# Side-chain chemistry at the interface of a minibinder and a BLUF domain

A surface that mixes charged, polar and nonpolar groups poses a difficult problem for a binder, which must displace water without stranding hydrogen-bonding groups or crowding the fold. The site studied here, spread over strands, loops and helices of a BLUF domain-containing protein from Salipiger, was such a surface.

Target sequence: MRAAFAYHDARQNHIAGQCSFAHGALPVGMILQLLYTSLSRYERGHESDLLILQSAMQSNRELGITGYLLRDTHSFCQVIEGLPEVVEPLFASIARDHRHFGVVLRHRALQPTRNFLGWSMGYASLSPEDSAYLSTAFADQPRGMVMAFRKISRLVAKH

Starting minibinder, 64 residues: MLTYKQQIRRIAAAQPKDLAEAKRQNAEILAFMKKNGHELDNEDGKVMQAAKDSIAEKVKRLRQ

All structures and binding outcomes were computed, with no experimental measurement behind them. Each mutant was made from, and compared with, the working design, meaning the best variant up to that point. Changes always refer to binder positions and were carried forward only where stated.

## Helix 3 and the target surface opposite

With E to A at position 57, predicted affinity increased. Both side chains, on helix 3, only grazed target T136 and A139, although binder H38 gained a distant backbone hydrogen bond to target R41. Removing a carboxylate with no evident partner may have lowered the cost of shedding water. The change was kept.

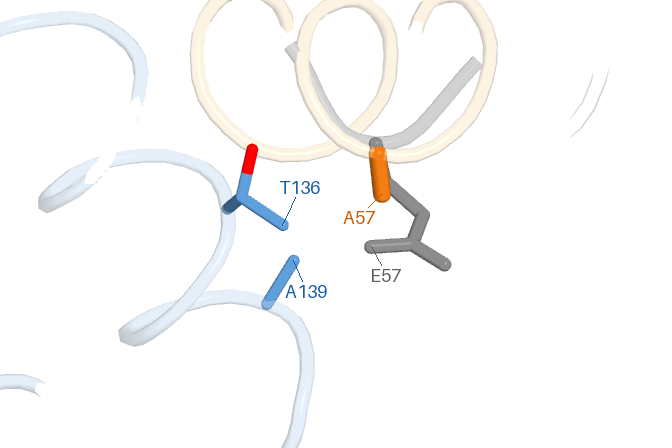
E to A at position 57, with the old side chain gray, the new one orange, and target T136 and A139 blue. In every panel, a dashed line is a polar contact in that particular model; the text follows the consensus of the predictions, so the two can differ.

G to F at position 45 was likely to be highly detrimental to binding. The helix 3 glycine had lain just within reach of target L39, F101 and G102, and the mutant could not be placed reliably. The close approach probably left no room for a ring.

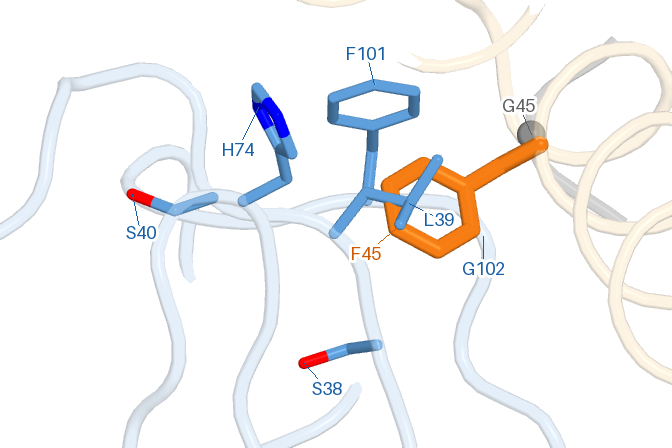
G to F at position 45, laid onto the earlier pose near target L39, F101 and G102.

N to M at position 42 appeared to impair modelled binding. This helix 3 residue exchanged a hydrogen bond to the backbone of target G102 for packing against F101, while binder K46 and K52 also lost contacts. New nonpolar contacts here and elsewhere apparently did not repay those losses.

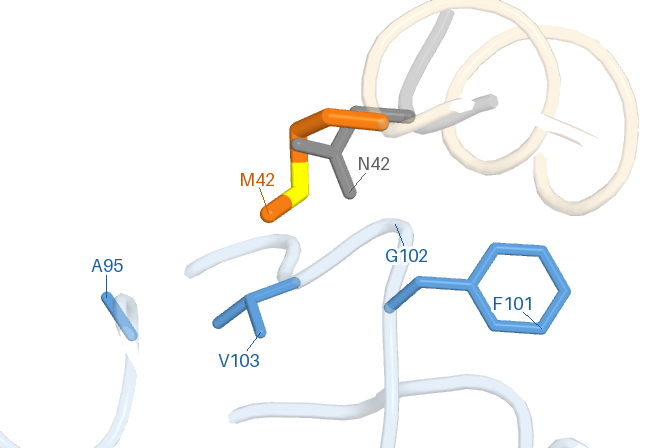
N to M at position 42, beside target F101, G102 and V103.

## Helix 2, the loops and neighbouring positions

The mutant with L to F at position 30 showed essentially no change in predicted affinity. Either helix 2 side chain rested against target H74, so the ring seemed to offer little beyond leucine. Elsewhere, binder M48 reached target L39 and binder H38 lost its bond to target R41.

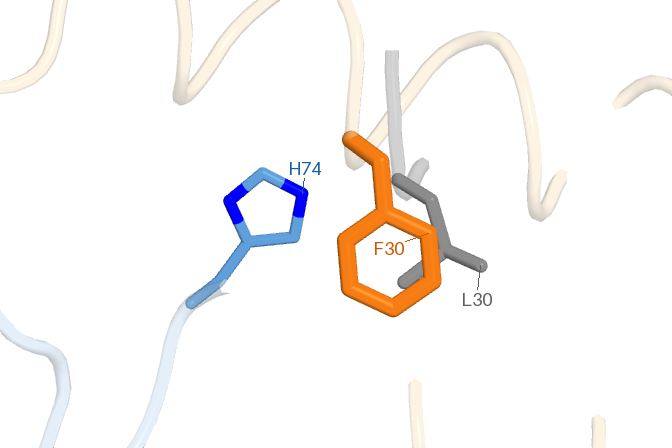
L to F at position 30, beside target H74.

Taken together, E to D at position 39 and Q to I at position 49 were predicted to weaken binding greatly, and no dependable complex emerged. Binder E39, on helix 2, had scarcely met target R41, whereas binder Q49, on helix 3, had hydrogen-bonded to target T37 and the G102 backbone while lying against S38 and L39. An isoleucine side chain cannot form those bonds, making it the likelier cause, though neither change was isolated.

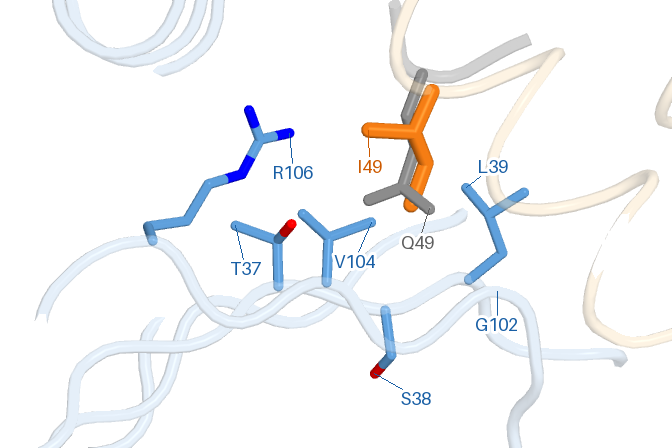
Q to I at position 49, among target T37, S38, L39 and G102.

With D to T at position 18 and L to M at position 40, computed affinity rose. Both lay in loops, and position 18 made no lasting target contact in either form. Methionine, like leucine, packed against target F101 and bonded through its backbone to R41. The unchanged contacts neither explained the gain nor apportioned it. Both changes entered the working design.

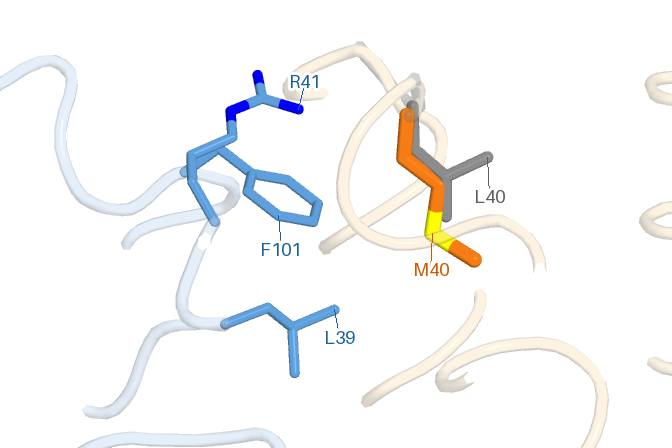
L to M at position 40, near target L39, R41 and F101.

H to P at position 38 was likely to be neutral for binding. This helix 2 position retained its backbone hydrogen bond to target R41, suggesting that the imidazole itself contributed little.

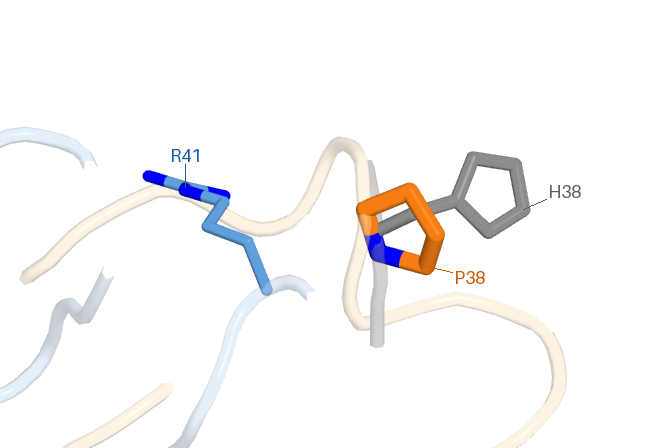
H to P at position 38, beside target R41.

## The middle of helix 3

K to H at position 52 appeared to impair predicted binding severely. Lysine had formed a salt bridge with target D72 and hydrogen bonds to S131 and S135, of which histidine kept only the last. Histidine is shorter and mostly uncharged, and may have fitted poorly, but the contacts alone did not establish why the penalty was so large.

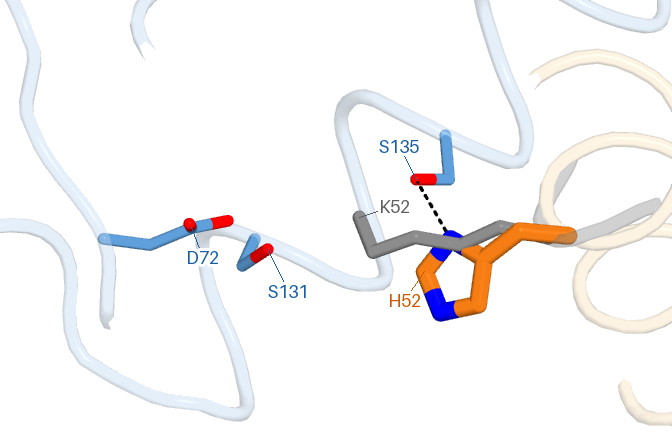
K to H at position 52, with target D72, S131 and S135.

The mutant with M to Y at position 48 showed a gain in predicted affinity and became the working design. Methionine had lacked a stable contact, whereas tyrosine lay against target L39, and binder M33 now reached target F101. Better burial of this nonpolar patch plausibly supplied the gain. Meanwhile binder Q49 lost contact with target S38, and binder K52 with target D72 and S131. Losing those same lysine contacts was therefore unlikely to explain the histidine result by itself.

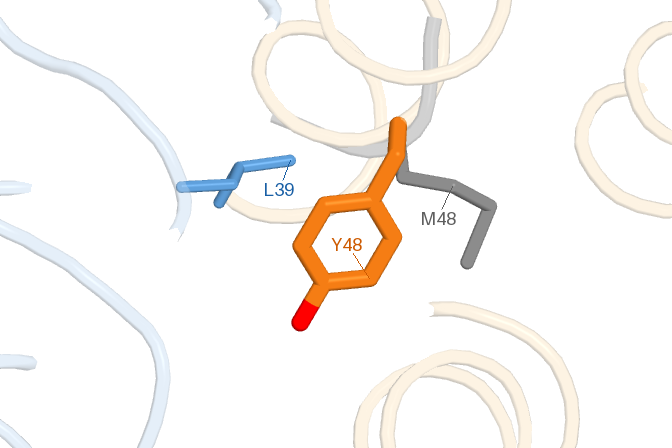
M to Y at position 48, beside target L39.

Taken together, G to L at position 45 and Q to H at position 49 were expected to loosen binding greatly. No credible bound arrangement was found. Leucine may have crowded the target loop at F101 and G102, and histidine may have failed to reproduce glutamine's bonds to target T37 and G102. The two effects could not be separated.

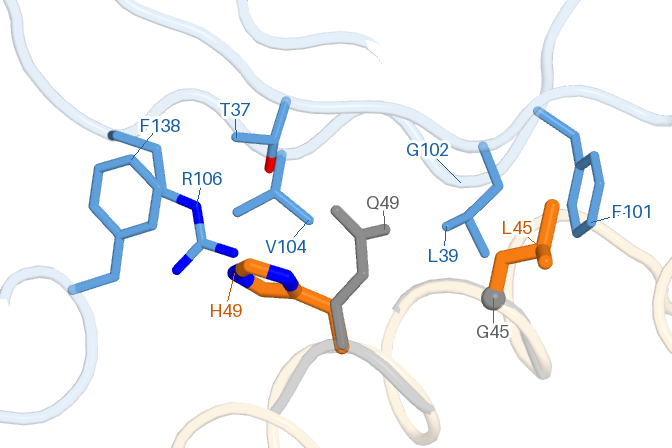
G to L at position 45 and Q to H at position 49, laid onto the earlier pose near target T37, L39, F101 and G102.

With D to H at position 53, predicted affinity stayed about level. Aspartate had formed a salt bridge with target R106, hydrogen-bonded to S135 and touched A139. Histidine gave up the polar bonds but packed against target S135, F138 and A139, and binder K52 regained its bridge to target D72, perhaps in compensation.

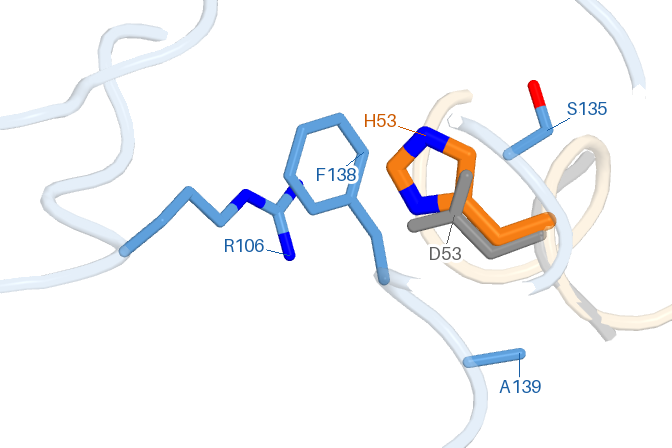
D to H at position 53, with target R106, S135, F138 and A139.

D to F at position 53 was likewise predicted to be neutral. The ring lay against target R106, S135, F138 and A139, and the bridge from binder K52 returned again. Broader packing apparently could stand in for aspartate's polar bonds.

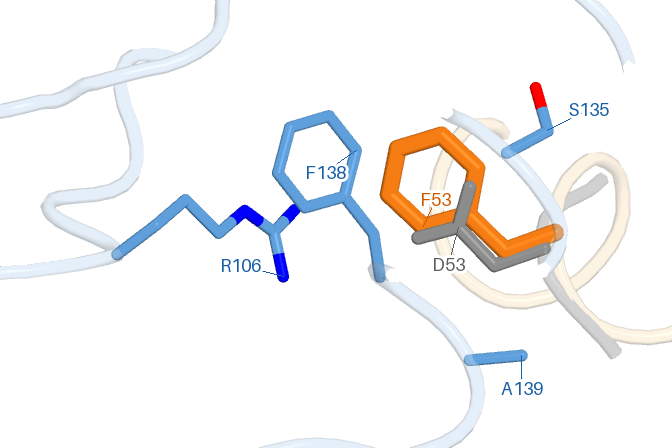
D to F at position 53, with target R106, S135, F138 and A139.

D to E at position 53 appeared to have little effect on modelled binding. The longer acid preserved the bridge to target R106 and touched S135 and F138, but lost the S135 hydrogen bond, which thus seemed dispensable.

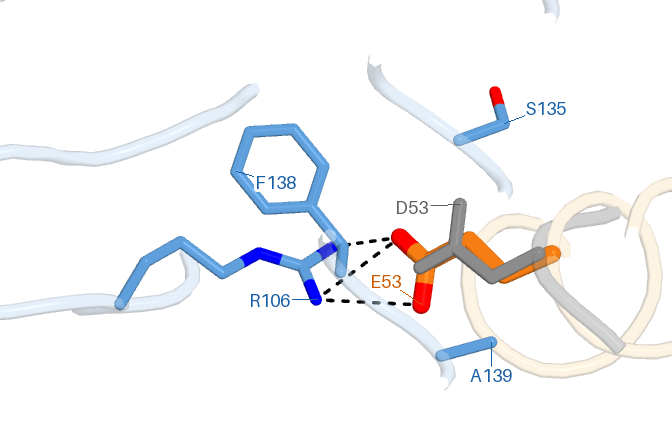
D to E at position 53, with target R106, S135, F138 and A139.

## Contacts with the target's loops

The mutant with N to S at position 42 showed no appreciable change in computed affinity. Serine maintained the hydrogen bond to the target G102 backbone that methionine had lost, suggesting that this bond mattered more than the group supplying it.

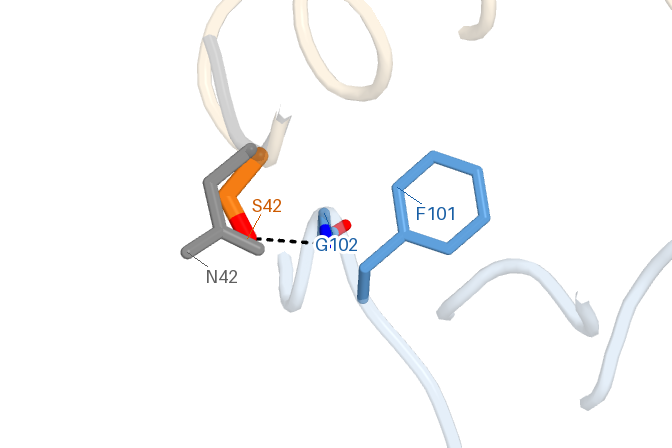
N to S at position 42, beside target F101 and G102.

Taken together, G to E at position 37 and M to Y at position 40 were predicted to weaken binding. Tyrosine preserved methionine's contacts with target R41 and F101, while glutamate, on helix 2, traded glycine's backbone bond to target R41 for a hydrogen bond to H74. Either that trade or the bulkier loop residue could have been responsible.

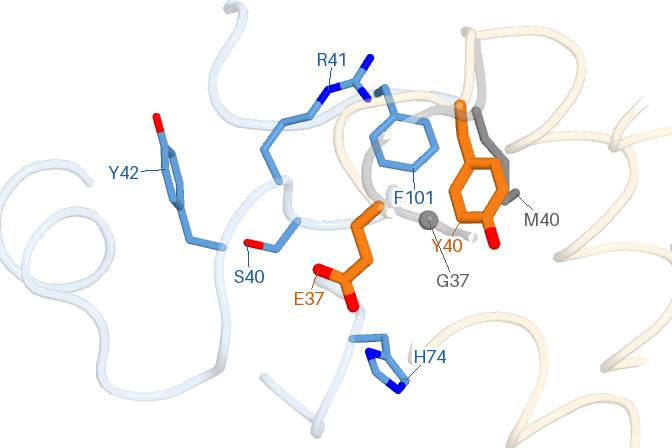
G to E at position 37 and M to Y at position 40, near target R41, H74 and F101.

With N to V at position 42 and Q to W at position 49, predicted affinity fell sharply. Valine lost the bond to target G102. Tryptophan kept its own bond to that backbone and spread across target T37, S38, L39, S75 and V104, but no longer hydrogen-bonded to T37. Binder K46 also parted from target G102 and V104, and binder D53 lost its bond to target S135. Wider packing apparently could not offset the combined disruption.

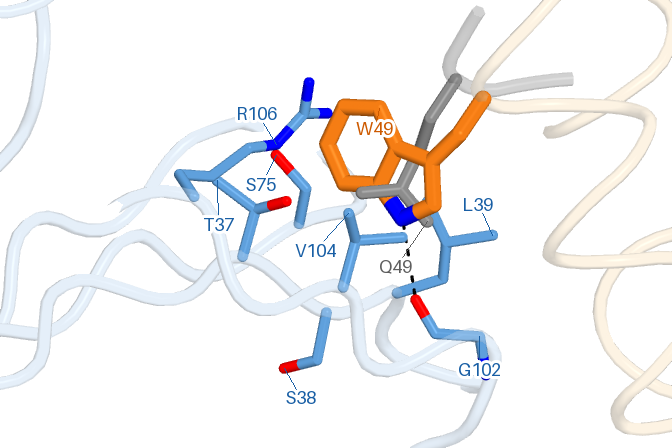
Q to W at position 49, among target T37, L39, S75, G102 and V104.

## The flanks of the interface

G to Q at position 37 with D to Y at position 53 was likely to be neutral for binding. Glutamine kept the backbone bond to target R41 and added a bond to the S40 backbone, while tyrosine replaced aspartate's polar bonds with packing like phenylalanine's. Binder H38, Q49 and K52 also gained polar contacts, a reminder that added contacts need not raise predicted affinity.

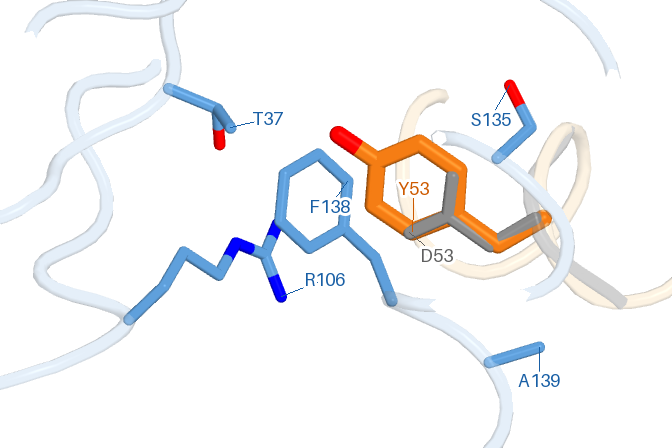
D to Y at position 53, with target R106, S135, F138 and A139.

D to T at position 53 with K to V at position 60 appeared to impair modelled binding. Threonine touched only target S135, offering neither an acid's salt bridge nor a ring's breadth, and valine largely gave up lysine's packing against target T136. Either loss on helix 3 might have outweighed the contacts gained elsewhere, including the restored bridge to target D72.

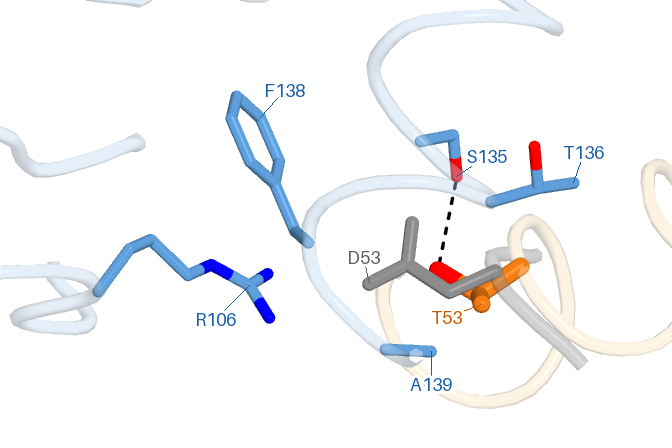
D to T at position 53, near target R106, S135, T136 and A139.

The mutant with K to R at position 46 showed about the same predicted affinity. Both long, basic side chains reached from helix 3 to lie against target G102 and V104, presumably through their similar aliphatic stems.

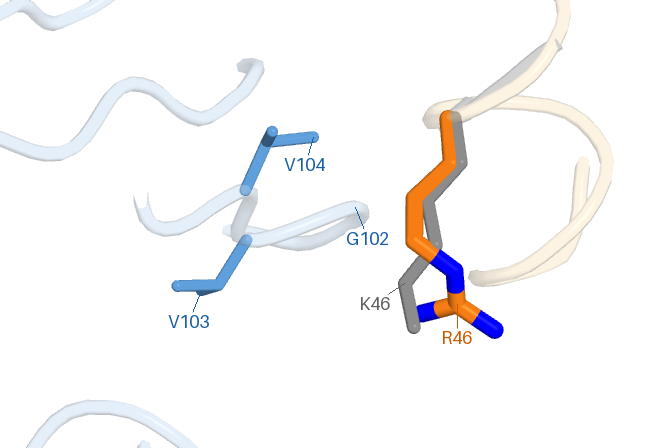
K to R at position 46, beside target G102, V103 and V104.

## The interface as a whole

The best design combined D to T at position 18, L to M at position 40, M to Y at position 48 and E to A at position 57. It ranked far above the start, and its interface was predicted with confidence.

Final sequence: MLTYKQQIRRIAAAQPKTLAEAKRQNAEILAFMKKNGHEMDNEDGKVYQAAKDSIAAKVKRLRQ

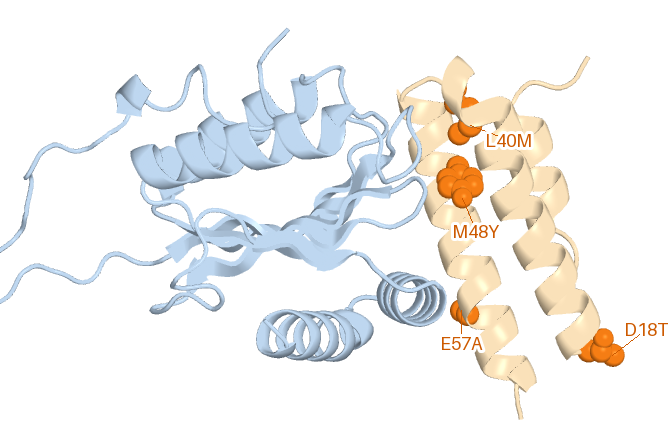
The final complex, with the target pale blue, the binder pale orange and side chains differing from the start as orange spheres.

The predictions favored an interface carried mainly by helix 3. They supported glutamine at position 49 to link target T37 and G102, glycine at position 45 for close approach, and a small hydrogen-bonding residue, asparagine or serine, at position 42. Tyrosine at position 48 and methionines at positions 33 and 40 covered target L39 and F101, while the backbone at positions 37, 38 and 40 held target R41. Lysine was preferred to histidine at position 52, and alanine to glutamate at position 57. Position 46 accepted lysine or arginine, and position 53 an acid or an aromatic ring.

The predictions disfavored bulk at position 45 and nonpolar side chains at position 42. On the weaker evidence of paired changes, they also argued against replacing glutamine at position 49, combining glutamate at position 37 with tyrosine at position 40, or placing short branched residues at both positions 53 and 60.